Client: The target is a bacterial diguanylate cyclase: MNISESAILSELQQILFRSFDVIPIPILISEAVCGDTLGTIPTTLSNIPIRHHRFVNQAFSAQLGYTLAELPDMTAWFATVYHDEQTRTQAIQDWNQVVMTSLANGSAVAEMSTRIYCKNGQHRWFTITAQLTADAMPGWHIVTFRDIHDLHSMIEEVSRLSCTDPLTELSNRRGAEQQLQAHWLQGRPLSVVLCDVDHFKQVNDRYGHPAGDAALCGVARIMEEQLQGKECLARWGGEEFLLILPGADASRAVSLAEQLRQLLSASQINWHHHNFSLTMSFGCATLTTGQSLDNLLLVADRALYQAKAQGRNRVLFGKE

The starting minibinder is: MSEAIRELIEALKELIEAIEEYKENGGGNSEEAYRRLQKTIWALAYLFKYFLEEQREEERRRRR

Co-folded model of the target and the binder:
């Protein structure tokens, strides 16, 4: 090769390398260690694919904060960007599964969203995409990063707001239904207690709606303080509350409801210069084999109705 | 040689267009713009790999 051709090739090479540094998304390029064979990916004892990192662009260093020297291979990557061992182990498993699934389906890419620790001390959500089968680049992965932190945080906040009652800060009905569904799918014992504030309209009529709101908040606080572990209180309706009692049998559900009934009947709700007392009626139900959540809630509702019809301020257990 | 230069120029034009579309759509807010930029990066990667391997070959020669 003559000197003129070498100079042109060197200049073309430099232009290409600089083009990756003007790209505004993080790029990482990795290469398989020798011994990469069809259908086999060499791994460390911790199941980390054995790959060397060959290049990172300016956007990678600016946004993630790390240099190539700090992250020379996938072992360094997982050790650095996942601080806690459980999270790191899960991330390794998830990535390997995504890669295996993509290769089995003949997909050209593997993609995973994950929260990584950036060098500035922040955890941020990224979608990480690796091109697995580049026709021109066997054994090389081109990895790009999409910062999804603001979108992910917005989705989480909207989900929280849609599942939380703004007055009491308890789960709302939607949030309660999601929790019930999750416990029901696990197949473990489950009880519910549906309850209602006795004569709540009279509180509003006598003291105004702000006092009724204070009554609901006071009831919520008193009941929530008696719950333990995975037990949950939700605002089911205007003056109705639902207790979700995972692992509880009928005896536990009735016992807790009676404890709450007695505590509420002996308590005072304070609003401005007013102190007032109130009672609640309770309907309990325990999930039976093969029962739907709708039917479980119906049984609790019928028990609650009977508690009110029998004079209020009492607990009844419903049978299907 | 002139074909290699033409290929690089066309790849750089496509890259510039993809970067402009990405920026015009609020950076990462448009998945379509991100995916276009991503595909452009993949198209350039062959040339990048070639030059990285050439650079490593030159480094091996200098050590000897």
């Amino acid at each position: 090769m003559n000197i003129s051709e070498s100079a042109i090739l060197s200049e073309l090479q430099q232009i290409l390398f600089r083009s990756f540094d003007v790209i505004p998304i993080p790029i990482l390029i990795s290469e398989a260690v020798c011994g990469d064979t069809l259908g086999t990916i060499p791994t460390t004892l911790s199941n980390i694919p054995i790959r060397h990192h060959r290049f990172v662009n300016q956007a990678f260093s600016a946004q993630l904060g790390y240099t190539l020297a700090e992250l020379p291979d996938m072992t360094a990557w997982f050790a650095t960007v996942y601080h806690d061992e459980q999270t790191r182990t899960q991330a390794i498993q998830d990535w390997n599964q995504v890669v295996m699934t993509s290769l089995a389906n003949g997909s050209a890419v593997a993609e995973m969203s994950t929260r990584i620790y950036c060098k500035n001390g922040q955890h941020r959500w990224f979608t990480i995409t690796a091109q697995l089968t580049a026709d021109a680049m066997p054994g090389w992965h081109i990895v790009t990063f999409r910062d999804i932190h603001d979108l992910h945080s917005m989705i989480e906040e909207v989900s929280r707001l849609s599942c939380t009652d703004p007055l009491t800060e308890l789960s709302n009905r939607r949030g309660a239904e999601q929790q019930l569904q999750a416990h029901w799918l696990q197949g473990r014992p489950l009880s519910v207690v549906l309850c209602d504030v006795d004569h709540f309209k009279q509180v509003n009529d006598r003291y105004g709606h702000p006092a009724g709101d204070a009554a609901l908040c006071g009831v919520a606080r008193i009941m929530e303080e008696q719950l333990q572990g995975k037990e949950c209180l939700a605002r089911w309706g205007g003056e109705e509350f639902l207790l979700i009692l995972p692992g509880a049998d009928a005896s536990r559900a009735v016992s807790l409801a009676e404890q709450l009934r007695q505590l509420l009947s002996a308590s005072q709700i304070n609003w401005h210069h007013h102190n007032f007392s109130l009672t609640m009626s309770f309907g309990c139900a325990t999930l039976t084999t093969g029962q739907s959540l709708d039917n479980l809630l119906l049984v609790a509702d019928r028990a609650l109705y009977q508690a009110k019809a029998q004079g209020r301020n009492r607990v009844l257990f419903g049978k299907e | 040689m002139s074909e290699a230069i033409r290929e690089l120029i066309e790849a750089l034009k496509e890259l510039i267009e993809a970067i402009e579309e990405y920026k015009e759509n609020g950076g990462g807010n448009s998945e379509e713009a991100y995916r276009r930029l991503q595909k452009t990066i993949w198209a350039l990667a062959y040339l990048f790999k070639y030059f990285l391997e050439e650079q490593r070959e030159e480094e091996r020669r200098r050590r000897r």

Consultant: All structures and outcomes here are computed predictions, not laboratory measurements.

Client: What does K49→I do in the binder's second helix?

Consultant: The modelled interaction gets stronger. The lysine lies against target M137 and W140; isoleucine keeps both and adds I29 and I142. A branched hydrocarbon probably suits this greasy patch better than a charged side chain. This variant becomes the template.

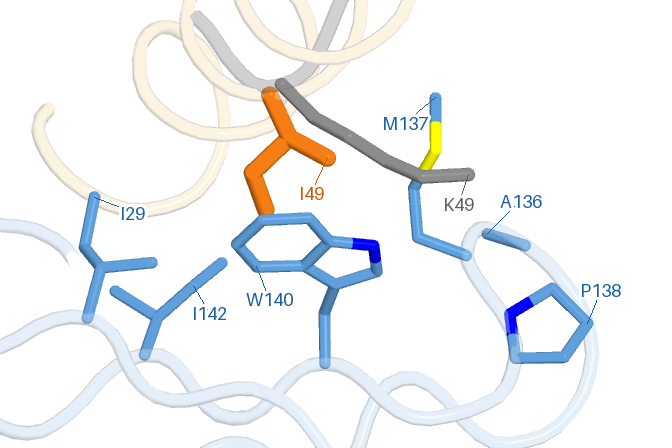
K49→I beside target I29, M137, W140 and I142, with the old side chain gray, the new one orange and target residues blue. In every panel, a dashed line is a polar contact in that particular model; the discussion ignores those that don't recur across predictions.

Client: And F48→Y + F51→V, in the same helix?

Consultant: The pair is favored by the calculation. Tyrosine keeps the phenylalanine's place among target F17, F20, I29 and F55. At binder position 51, the smaller valine trades target L16 and F17 for L9 and L12, still touching Q13. It may fit that helix more comfortably, though neither change can be credited alone. Both join the template.

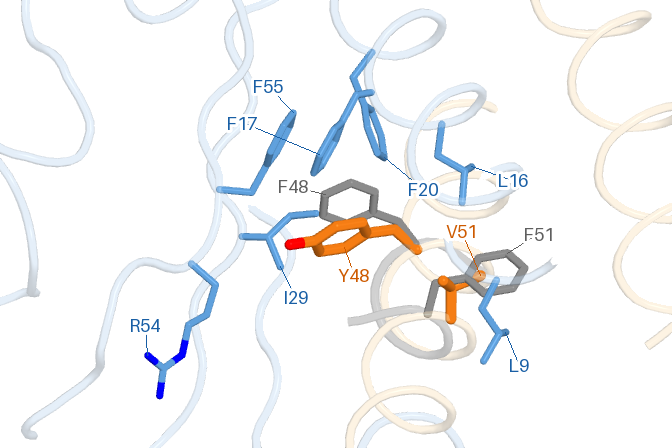
F48→Y + F51→V with target L9, L16, F17, F20, I29 and F55.

Client: What about L15→V + Y46→N, one in each helix?

Consultant: They are predicted to be harmless, with no gain, so the template stays. Valine still reaches target I23. Asparagine gives up the tyrosine's hydrogen bond to target Q131 and only grazes that area, suggesting the bond is dispensable.

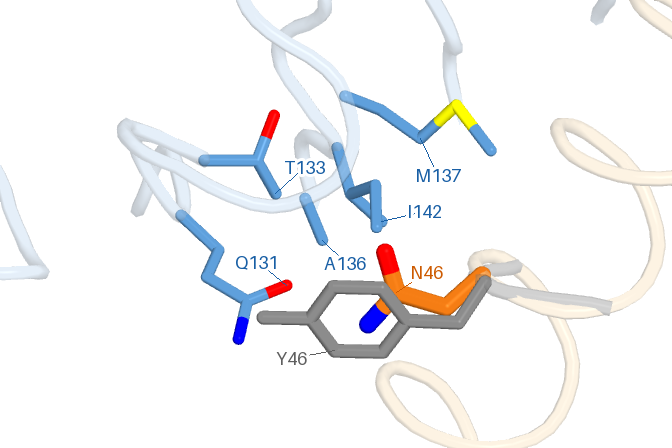
Y46→N near target Q131, T133, M137 and I142.

Client: How does I19→P + E53→Q fare?

Consultant: The predicted effect is strongly negative, and both are dropped. Binder I19 nestles against target V22, I23 and P24, which proline hardly reaches. Glutamine escapes a like charge, target E31, but loses the hydrogen bond to W140. Proline lacks the backbone NH a helix needs, so distortion of the first helix is plausible, but the changes are not separated.

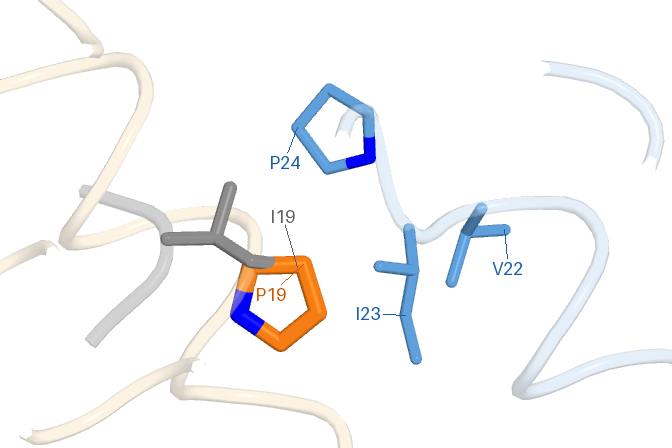
I19→P beside target V22, I23 and P24.

Client: What happens with Y34→F in the second helix?

Consultant: The calculation is indifferent, and the template keeps tyrosine. Removing the hydroxyl removes a hydrogen bond to target T144, but the ring still rests on I25 and R146 and also meets F145. The ring seems to matter more than its hydroxyl.

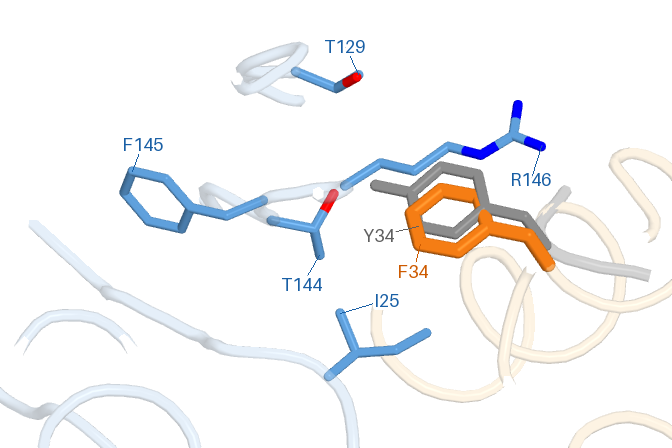
Y34→F among target I25, T144, F145 and R146.

Client: And W42→F + L52→V?

Consultant: Predicted affinity hardly moves, so neither is adopted. Phenylalanine loses the tryptophan's reach to target V109 but keeps Q131 and I142, while valine touches W140 as leucine does. Smaller hydrophobic groups appear sufficient at both positions.

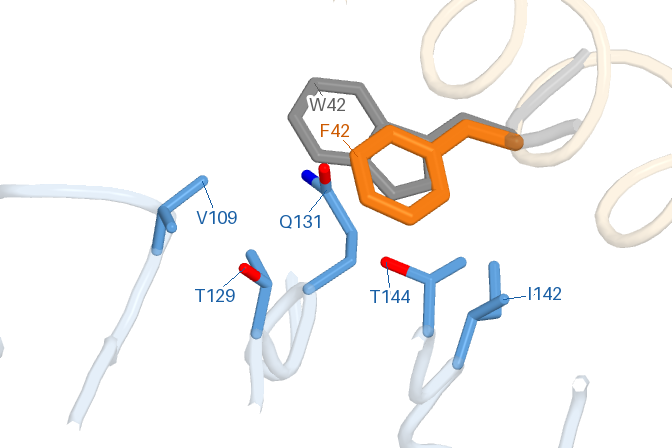
W42→F with target V109, Q131 and I142.

Client: What comes of I41→M + Y46→T?

Consultant: This variant is expected to reduce affinity sharply and is set aside. Methionine meets the same target residues as isoleucine: I23, I25, I27 and T144. Threonine keeps M137 but loses Q131 and T133. Elsewhere, binder I19 slips off target I23 and P24, and binder Y34 loses its hydrogen bond. Since asparagine is tolerated at 46, I suspect the longer methionine unsettles the fit, though that remains an inference.

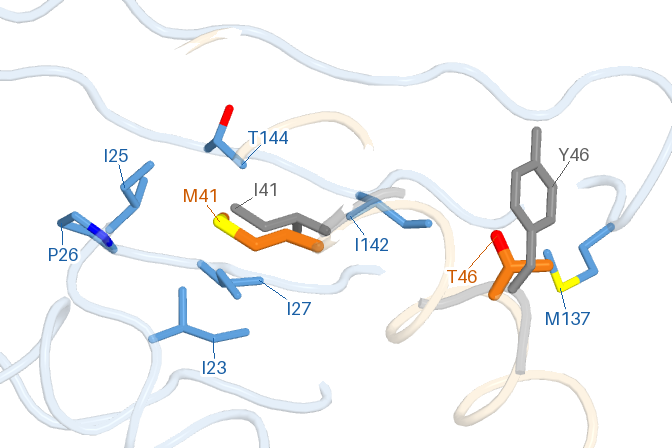
I41→M + Y46→T near target I23, I25, I27, M137 and T144.

Client: What does Y46→R do alone?

Consultant: Its predicted effect is neutral, leaving the template as it is. Arginine retains only target M137, again suggesting that the tyrosine's contacts with Q131 and T133 add little.

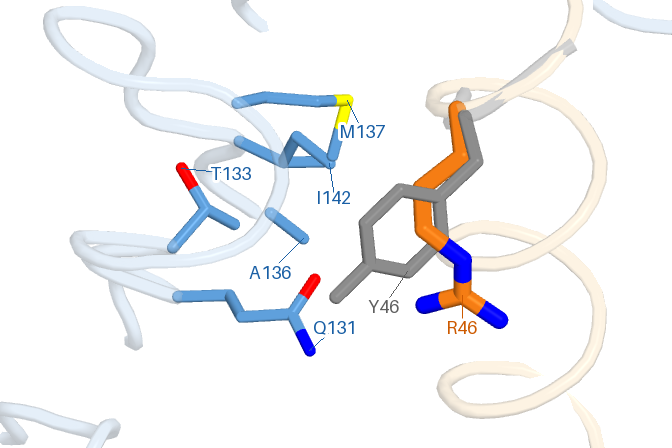
Y46→R near target Q131, T133 and M137.

Client: How about E31→D + Y34→F on the binder?

Consultant: The modelled interaction is about as strong as before, and neither is kept. The shorter aspartate preserves the salt bridge to target R146, so either acid seems to serve. Phenylalanine again forfeits the bond to target T144 while staying against I25 and R146.

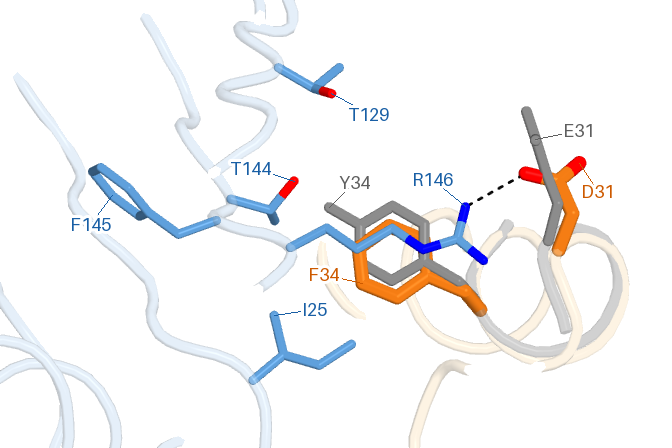
E31→D + Y34→F with target I25, T144 and R146.

Client: And the binder's M1→K + L47→I?

Consultant: The pair is neither favored nor disfavored by the calculation, so the template stands. At the binder's tip, lysine exchanges methionine's hydrophobic contacts with target I8 and L9 for a salt bridge to E5, perhaps an even trade. In the second helix, isoleucine keeps the leucine's contact with target L16.

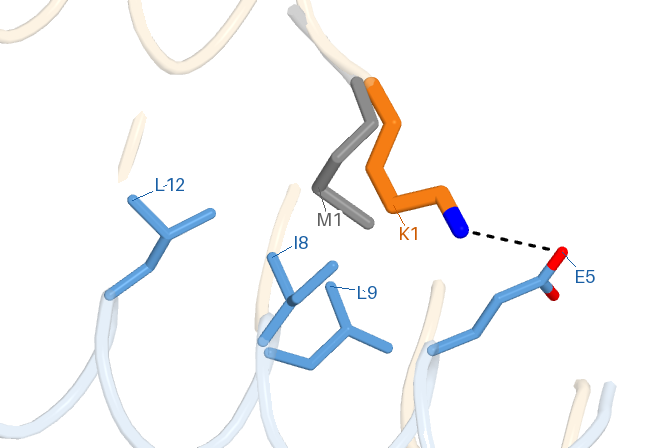
M1→K beside target E5, I8 and L9.

Client: What about R61→K, near the binder's C-terminus?

Consultant: It is predicted to be harmless but no help, and is not retained. Neither side chain touches the target consistently, and the charge is unchanged.

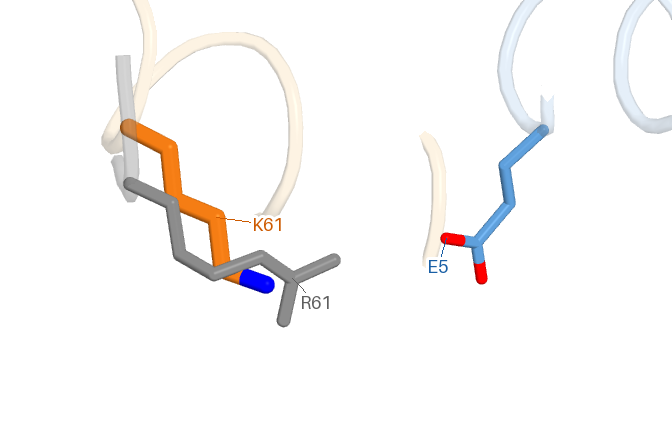
R61→K shown with target E5.

Client: How does A45→R + V51→I turn out?

Consultant: The modelled interaction gets weaker, and the template is unchanged. Alanine sits against target I142, which arginine only brushes. Isoleucine moves from target L9 and L12 to L16 and F17, keeping Q13, and the binder shifts its pose. A long, charged residue may not fit where alanine does, but either change could be responsible.

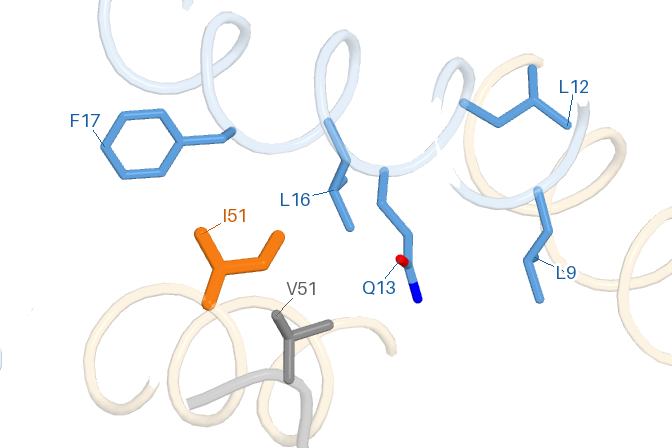
V51→I along target L9, L12, Q13, L16 and F17.

Client: What does W42→F do by itself?

Consultant: No real difference in affinity is expected, so tryptophan stays. Phenylalanine again holds target Q131 and I142 without V109, supporting the idea that a single ring is enough.

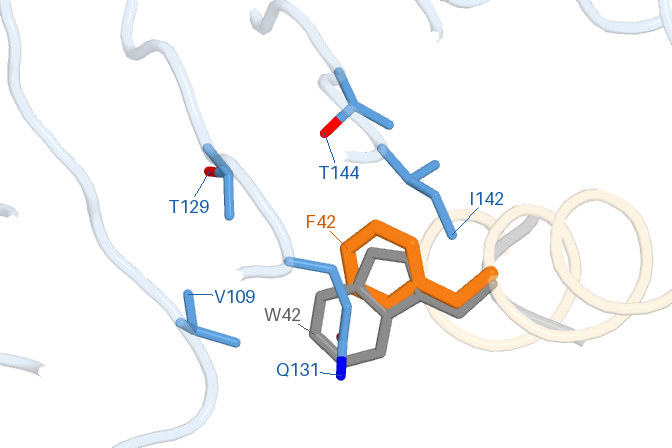
W42→F beside target V109, Q131 and I142.

Client: And A45→V + L47→F?

Consultant: Together they are predicted to be harmful, and are left out. Both reach further: valine adds target F20 and I29 to I142, and phenylalanine adds L9 to L16. However, binder L37 loses target I23, and binder I41 loses target T144. Extra bulk may prop the helix away. Both variants enlarging position 45 suffer, though neither isolates it.

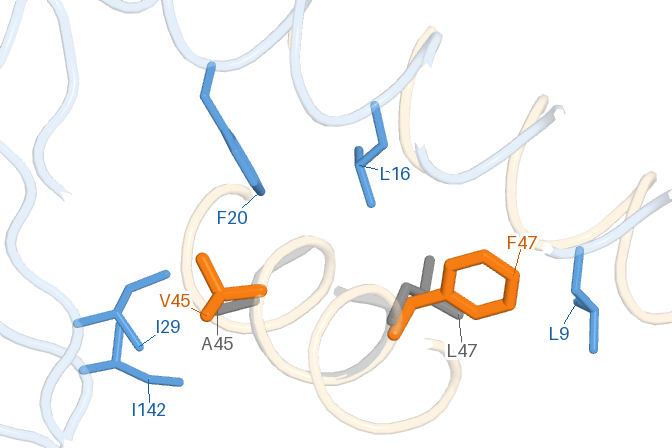
A45→V + L47→F among target L9, L16, F20, I29 and I142.

Client: What is the result of Y46→F + E58→M?

Consultant: The predicted effect is negligible, and the template carries on. Phenylalanine cannot hydrogen-bond to target Q131, but keeps T133 and M137 and adds I142. Near the helix's end, methionine touches target S6 just as glutamate does, so that charge seems unimportant.

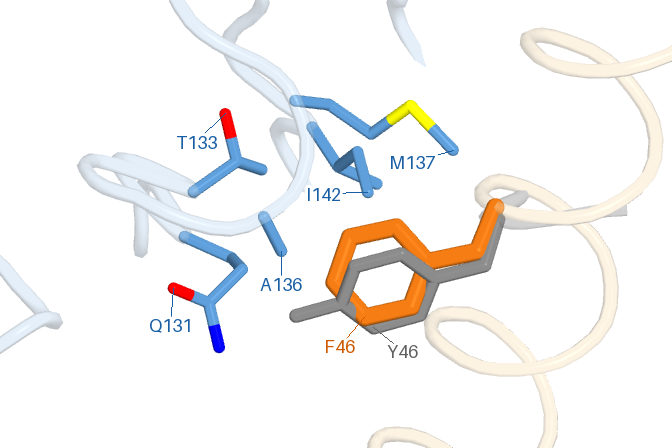
Y46→F with target Q131, T133, M137 and I142.

Client: What about L8→N in the first helix?

Consultant: It is disfavored by the calculation, so leucine remains. Binder L8 leans on target I15 and L16, whereas asparagine makes no lasting contact. The salt bridge from binder E31 to target R146 also disappears. A short polar group is probably a poor partner for that oily helix face.

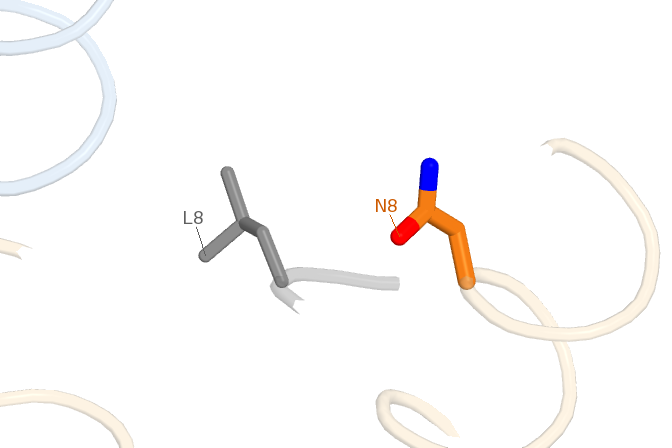
L8→N, with the old binder overlaid on the new pose and no target residue near enough to draw.

Client: And Y46→Q?

Consultant: The modelled interaction holds level, and tyrosine stays. Glutamine loses the hydrogen bond and only skims target Q131, A134, M137 and I142, further evidence of a permissive position.

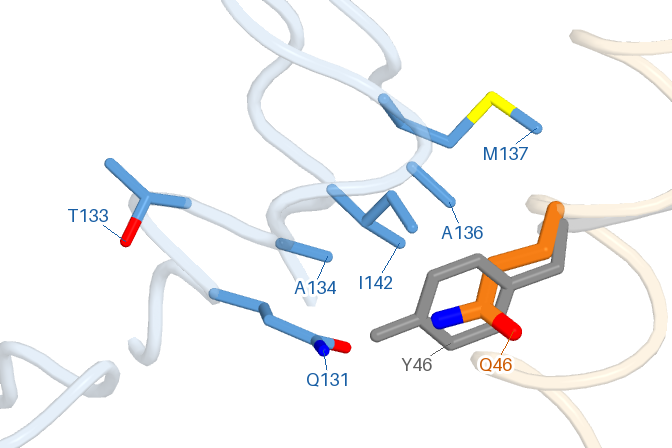
Y46→Q near target Q131, A134, M137 and I142.

Client: Which design comes out best?

Consultant: The template carrying F48→Y + K49→I + F51→V. It is strongly favored over the start, with a confidently predicted interface.

Its sequence is: MSEAIRELIEALKELIEAIEEYKENGGGNSEEAYRRLQKTIWALAYLYIYVLEEQREEERRRRR

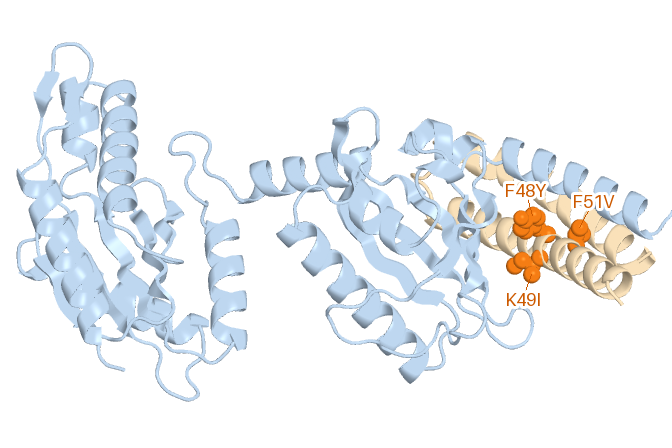
The final complex, with the target pale blue, the binder pale orange and side chains differing from the start as orange spheres.

Client: What does this target want from a binder?

Consultant: The predictions favor well-fitted hydrophobic side chains. The clearest cases are isoleucine at binder position 49, against target I29, M137 and W140, and leucine at 8, against target I15 and L16. From paired changes, they also favor an aromatic ring at 48 beside target F17 and F20, valine at 51, isoleucine at 19 and 41 around target I23, and little bulk at 45.

Either aromatic tried serves at binder positions 34 and 42, and either acid at 31, facing target R146. Position 46 accepts varied chemistry. Binder Q38 hydrogen-bonds to target T129 and T144, and binder R35 pairs with target E111, but their importance is untested.

The predictions argue against a charge at 49 or a small polar residue at 8 and, less certainly, against proline at 19, methionine at 41 or enlarging 45. Touching more of the target does not by itself improve the modelled interaction.